The target is SAMN05660299_02097, a UPF0102 family protein from Bacillota, and the sequence used here may be a single domain of it. The binding site spans one face of a helix, several strands and the neighbouring loops, and it mixes hydrophobic, polar and charged side chains.

Target sequence: MKDKELGNLGESLAVKYLRNHGYTILIKNFRTRIGEIDIIAQKNNMIIFIEVKTRISFHYGRPSEAVEYRKQYKLKKVAEGYLTQKNSWNSPCRFDVIEVMAGADKNYRIHHIKNAFIVSY

The starting design, a 68-residue minibinder: MKLTEEERRRAIEELLREFEREVKKGDKRLPFIFNLKLANVLSDLSEEEYVARFEEFKRRMEEIARRQ

Predicted complex (target, then binder):
């Protein structure tokens, strides 16, 4: 489907962006029974859990789309699964969003939102 | 979140006090929980400075846990 193809392209562009900015890709599409994380990356011994949002947008002035609160909870639980599996509970970590915006001319813009959300306990 | 250095230092000390209260409960997820809380306090720093501050915070959490 075009939406699935667009999402796959968005993830590929996000991976390219991350590598060009000094990130190492640890896993793509990490899954547990609760959900998945699109990209898990590392930079400076920090583990970064990344949600990729791919959009087609020709409108100016729109705010960045926030990760919905229930999605944030699921991402937290999936991240806990990863850290348990790798025994990496003491590693610095954060949650980021990468927005991939497709323009009319097939130019893509990347907006990397670091520390995009905080999950309360 | 933009913090002055004084605000950041105060927030970090408050996190450590909170950790000290929570470590008595034995929740094995505490390091992950406090890593996320710290990330918010450090969100406006360079990644190099972030990692350095995280390593200091980790040492302080370990010391607090040893005293329990």
């Amino acid at each position: 489907m075009k939406d699935k193809e667009l999402g796959n392209l968005g993830e590929s562009l996000a991976v390219k962006y991350l590598r060009n900015h000094g990130y190492t890709i640890l896993i793509k599409n990490f899954r547990t029974r609760i959900g998945e994380i699109d990209i898990i990356a590392q930079k400076n011994n920090m583990i970064i859990f990344i949600e990729v949002k791919t959009r087609i947008s020709f409108h100016y002035g729109r705010p960045s789309e926030a990760v919905e609160y229930r999605k944030q909870y699921k991402l937290k639980k999936v991240a806990e699964g990863y850290l348990t599996q790798k025994n990496s509970w003491n590693s610095p970590c954060r949650f980021d969003v990468i927005e991939v915006m497709a323009g009319a001319d097939k130019n893509y813009r990347i907006h990397h939102i670091k520390n995009a959300f905080i999950v309360s306990y | 979140m933009k913090l002055t250095e004084e605000e950041r230092r105060r927030a970090i000390e408050e996190l450590l006090r909170e950790f000290e209260r929570e470590v008595k409960k034995g929740d094995k997820r505490l390091p992950f929980i406090f890593n996320l809380k710290l990330a918010n306090v450090l969100s406006d720093l360079s990644e190099e400075e972030y990692v350095a501050r995280f390593e200091e915070f980790k040492r302080r959490m370990e010391e607090i846990a040893r005293r329990q």

All structures and outcomes here are computed rather than measured, so a change in binding means a change in how a structure predictor rates the interface. Each mutant is made from the working design, the best so far, and compared with it.

Problem: Binder Phe54, in helix 3, rests against Ser91 and Pro92 in a target loop. What happens when F54S replaces its ring with a small polar side chain?

Solution: The modelled interface improves greatly, and F54S enters the working design. Ser54 still touches target Pro92. Binder Tyr50 loses a hydrogen bond to the target backbone, but binder Phe32, Leu36 and Lys58 gain contacts with target Phe95, Lys76 and Pro92, respectively. The bulky ring may have kept the binder from settling against the site.

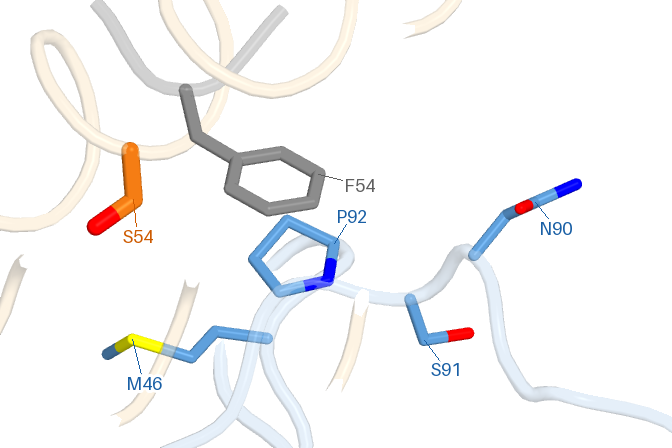
F54S, with the old side chain in gray, the new one in orange, and target Met46, Asn90, Ser91 and Pro92 in blue. In every panel, a dashed line is a polar contact in that particular model; the discussion ignores those that don't recur across predictions.

Problem: Binder Arg29, in helix 2, forms a salt bridge with target Glu80 and leans on Trp89, while lying near the positive charge of target Lys77. How does the charge reversal R29E fare?

Solution: Predicted binding is sharply reduced, and the binder can no longer be placed with confidence. Glutamate might suit Lys77, but trading attraction to Glu80 for repulsion probably matters more.

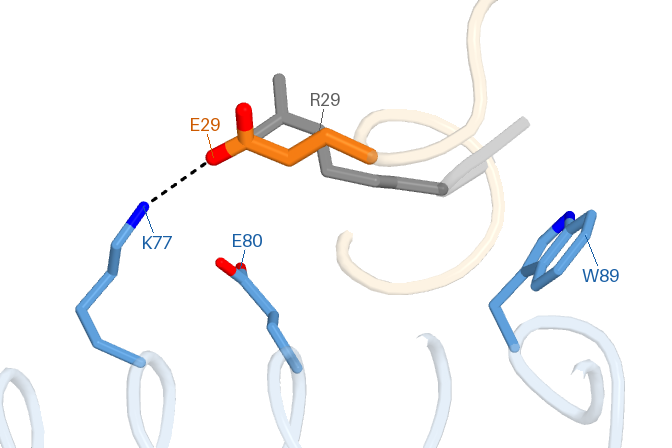
R29E beside target Lys77, Glu80 and Trp89.

Problem: Binder Glu55, in helix 3, only grazes target Asn44 and Asn45. What does E55K do?

Solution: This mutant is expected to be a weaker binder. Lys55 keeps only a faint contact with Asn44. A carboxylate may suit these loop amides better than an amine does, though such light contacts explain little.

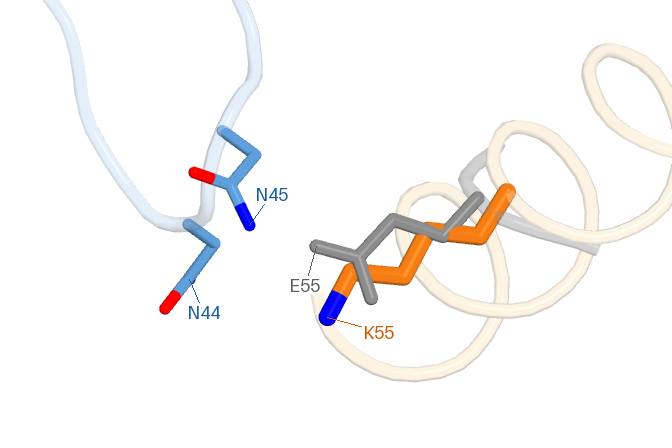
E55K near target Asn44 and Asn45.

Problem: Binder Leu36, in helix 2, nestles among target Lys76, Phe95 and Val119. What follows from the larger, aromatic side chain of L36F?

Solution: The modelled interface deteriorates severely. No reliable bound arrangement emerges, so the new contacts are unknown. A rigid ring plausibly needs more room than this spot offers.

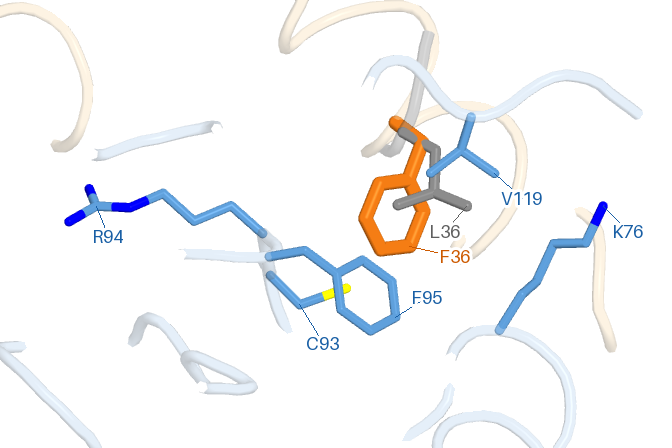
L36F with target Lys76, Cys93, Arg94, Phe95 and Val119.

Problem: Binder Lys28, in a loop, touches target Trp89, and binder Val51, in helix 3, touches target Asn44. In helix 2, binder Asn35 hydrogen-bonds to the backbone of target Ser91 and contacts Pro92. What is the effect of K28A+N35D+V51F?

Solution: Predicted binding falls steeply, leaving the binder's position uncertain. Aspartate cannot donate a hydrogen bond as asparagine does, which is one possible cause, but the three mutations cannot be judged separately here.

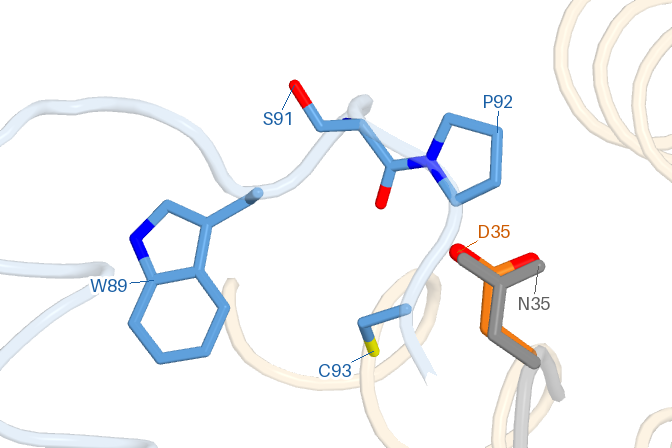
N35D near target Trp89, Ser91, Pro92 and Cys93.

Problem: N35L swaps the binder amide that bonds to the backbone of target Ser91 for a hydrocarbon of similar size. How does the interface respond?

Solution: A far weaker binder is expected, and the model finds no dependable way to dock it. Because this mutation stands alone, it suggests that position 35 needs to hydrogen-bond to the target loop as well as fill space.

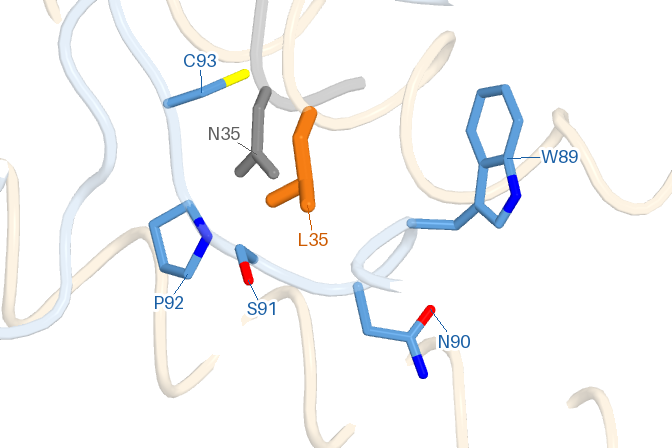
N35L beside the target stretch from Trp89 to Cys93.

Problem: Binder Lys37, in helix 2, has no consistent contact with the target. Does removing its charge with K37Q matter?

Solution: Predicted binding is reduced. Gln37 likewise finds no lasting partner. Elsewhere, binder Glu55 gains a hydrogen bond to target Asn45, and binder Glu47 loses its packing against target Lys114. These contacts do not readily explain the result.

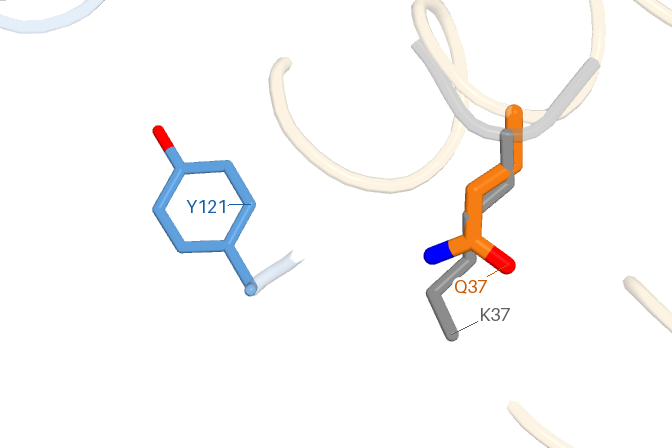
K37Q shown with target Tyr121.

Problem: L36V puts a shorter, beta-branched side chain where binder Leu36 meets target Lys76, Phe95 and Val119. What is the result?

Solution: The modelled interface deteriorates. Val36 retains Val119 but no longer reaches Lys76 or Phe95. Taken with L36F, this points to a size preference, with valine apparently too short and phenylalanine too bulky.

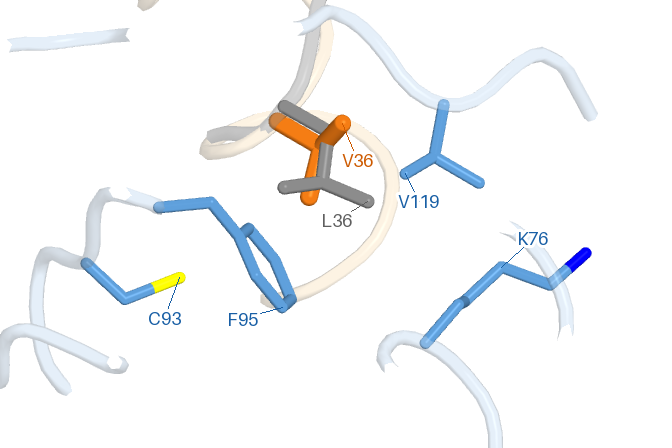
L36V among target Lys76, Cys93, Phe95 and Val119.

Problem: Along binder helix 3, Ser54 contacts target Pro92, Glu55 brushes target Asn44 and Asn45, and Glu62 just reaches target Asn90. What comes of S54E+E55Q+E62M?

Solution: The mutant is predicted to bind much more weakly, with no trustworthy placement on the target. A long, charged residue at position 54 could crowd the loop around Pro92, although either of the other mutations may contribute.

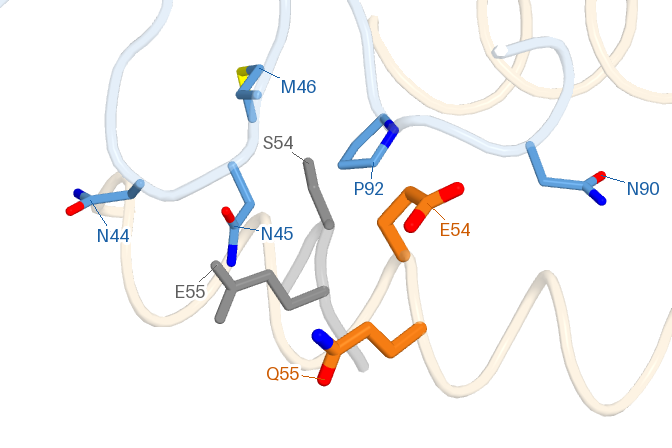
S54E+E55Q with target Asn44, Asn45, Met46, Asn90 and Pro92.

Problem: In binder helix 2, Pro31 lies against target Trp89 and Asn90, while Asn40 skims target Phe117, Ile118 and Val119. Binder Lys58, in helix 3, meets target Asn90 and Pro92. How does P31D+N40E+K58I compare?

Solution: Predicted binding is greatly reduced. Glu40 contacts target Ile118, Ile58 spans target Asn90 to Pro92, and helix 3 gains further contacts. However, Asp31 hardly reaches the target, and binder Arg29 and Phe32 lose their contacts with target Trp89 and Phe95, respectively. Binder Asn35 also loses its bond to the target backbone. The losses along helix 2 seem to outweigh the gains.

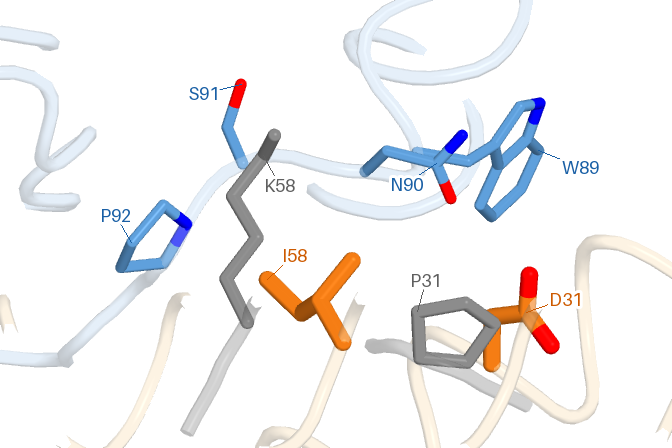
P31D+K58I around target Trp89, Asn90, Ser91 and Pro92.

Problem: Binder Ser43, in helix 2, makes only glancing contact with target Asn115. What does the extra methyl group of S43T change?

Solution: The mutant is expected to be a stronger binder and becomes the working design. Thr43 both hydrogen-bonds to Asn115 and rests against it. The branched side chain may hold the hydroxyl in a useful orientation while adding contact surface.

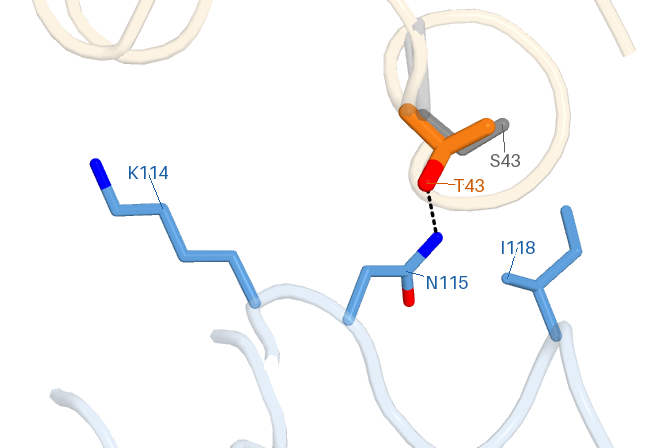
S43T near target Lys114, Asn115 and Ile118.

Problem: In helix 3, binder Glu47 hydrogen-bonds to target Tyr23, touches target Lys43 and forms salt bridges with target Arg94 and Lys114. Binder Tyr50 lies on target Met46 and Arg94, and binder Ser54 on target Pro92. What happens when E47D+Y50Q+S54G shrinks all three?

Solution: Predicted binding is improved, and all three mutations are carried forward. Asp47 keeps the same partners and adds a salt bridge to target Lys43, Gln50 hydrogen-bonds to target Arg94, and Gly54 scarcely meets Pro92. Binder Arg29 and Val51 gain some packing, while binder Thr43 and Lys58 lose some. Smaller side chains may fit helix 3 better to this basic patch, but no single mutation can take the credit.

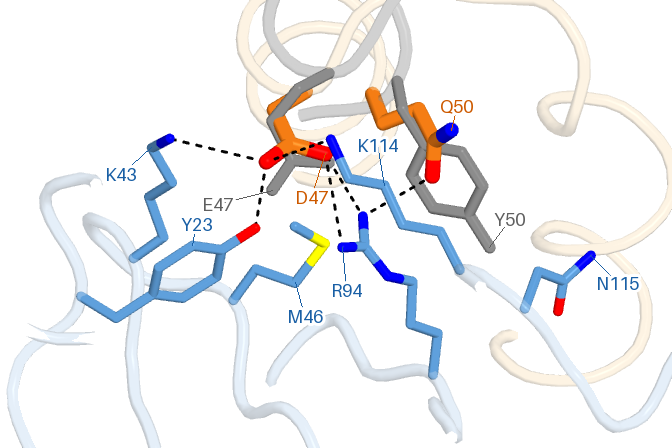
E47D+Y50Q with target Tyr23, Lys43, Met46, Arg94, Lys114 and Asn115.

Problem: Binder Asn35 bonds to the backbone of target Ser91, binder Leu36 touches target Lys76 and Phe95, and binder Asp47 pairs with the target's basic patch. Where does N35V+L36E+D47Q lead?

Solution: The modelled interface deteriorates drastically, and no convincing complex remains. Each mutation offers a possible cause: valine has no side-chain hydrogen bonding, glutamate brings a charge next to Phe95, and glutamine cannot form salt bridges.

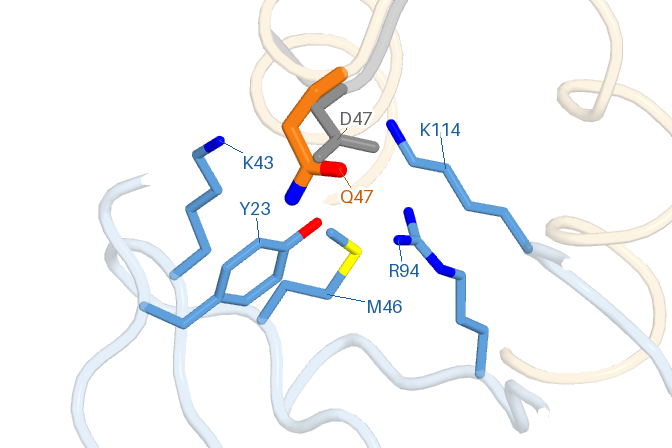
D47Q, laid onto the earlier design's pose, with target Tyr23, Lys43, Met46, Arg94 and Lys114.

Problem: Binder Arg29 lies against target Glu80 and Trp89, forming a salt bridge with the former and sitting close to target Lys77. How does an uncharged aromatic ring, R29W, do here?

Solution: A much weaker binder is predicted. Trp29 contacts target Glu80, Leu83 and Trp89, but the salt bridge is gone and binder Phe32 loses touch with Trp89. As with R29E, the missing charge pair is a likely cause, and the ring may also compete with Phe32.

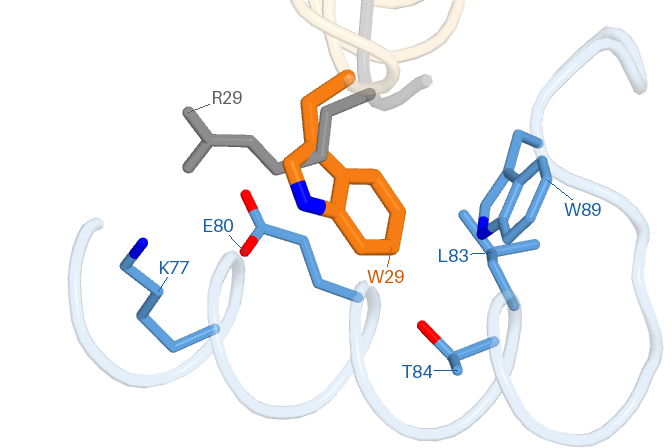
R29W beside target Lys77, Glu80, Leu83, Thr84 and Trp89.

Problem: In helix 2, binder Asn35 bonds to the backbone of target Ser91, and binder Thr43 to target Asn115. Between them, binder Asn40 lightly brushes the target loop around Ile118. What does N35Y+N40A+T43S do?

Solution: Predicted binding is essentially unchanged, so the working design stays. Tyr35 lies along target Asn90 to Pro92 and hydrogen-bonds to the backbone of Asn90. Ala40 contacts Ile118, and Ser43 touches Asn115, which now hydrogen-bonds to binder Gln50 instead. Tyrosine may be tolerated because it still bonds to the loop backbone, though gains and losses among the mutations could be cancelling.

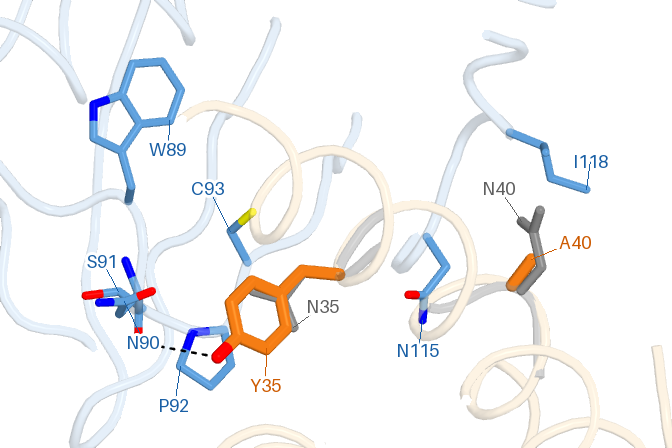
N35Y+N40A with target Trp89 to Cys93, Asn115 and Ile118.

Problem: Also in helix 2, binder Arg29 pairs with target Glu80, binder Pro31 touches target Asn90, and binder Asn40 sits at the fringe of target Ile118 and Val119. What is the outcome of R29E+P31N+N40R?

Solution: The modelled interface deteriorates markedly. Asn31 hydrogen-bonds to Asn90, and Arg40 contacts Ile118 and bonds to the backbone of Val119, but Glu29 now sits near the like charge of Glu80. That repulsion is a probable cause, since R29E alone also brings a large predicted loss.

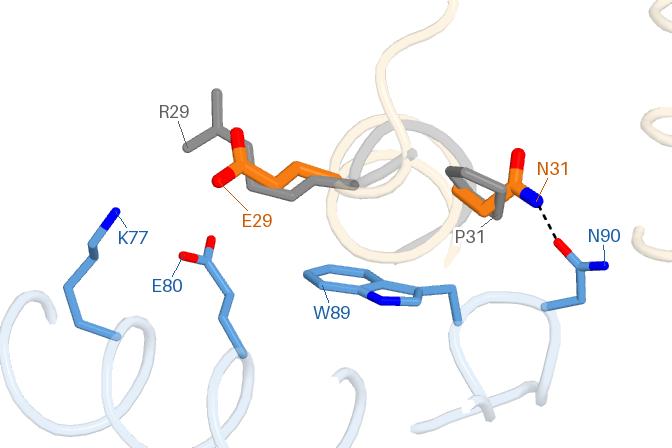
R29E+P31N near target Lys77, Glu80, Trp89 and Asn90.

The best design overall carries S43T+E47D+Y50Q+F54G relative to the start. Its interface is modelled with confidence, and it is expected to be a far stronger binder than the starting design.

Final sequence: MKLTEEERRRAIEELLREFEREVKKGDKRLPFIFNLKLANVLTDLSDEEQVARGEEFKRRMEEIARRQ

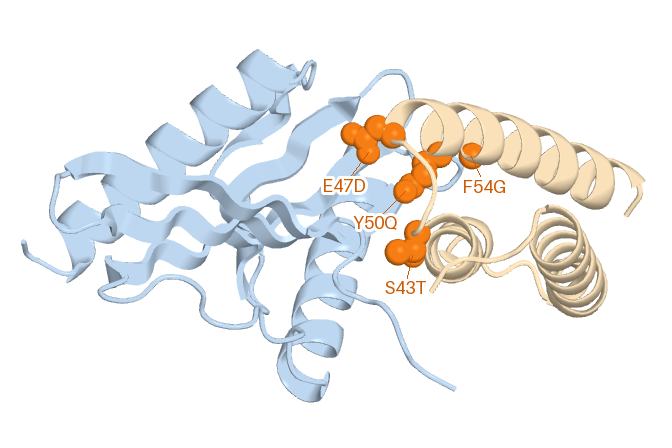
The whole final complex, with the target in pale blue, the binder in pale orange and the side chains that differ from the start as orange spheres.

Against this target, the predictions favor a hydrophobic centre on binder helix 2 with specific polar contacts around it. Binder Phe32, never itself varied, sits among target Ala79, Leu83, Trp89 and Phe95, and position 36 does better with leucine than with valine or phenylalanine. Position 29 favors arginine for its salt bridge to target Glu80. Position 35 appears to need a hydrogen-bond donor for the target's loop backbone, either asparagine or possibly tyrosine, and position 43 favors threonine facing target Asn115.

On helix 3, the predictions favor compact side chains: a small residue at 54 beside target Pro92 and, judged only in combination, aspartate at 47 among target Lys43, Arg94 and Lys114 with glutamine at 50. They argue against bulk at 54, loss of the positive charge at 29 and a purely hydrophobic residue at 35, and less strongly against E55K and K37Q. New contacts at the edges do not rescue predicted binding in the mutants that also give up the key interactions of helix 2.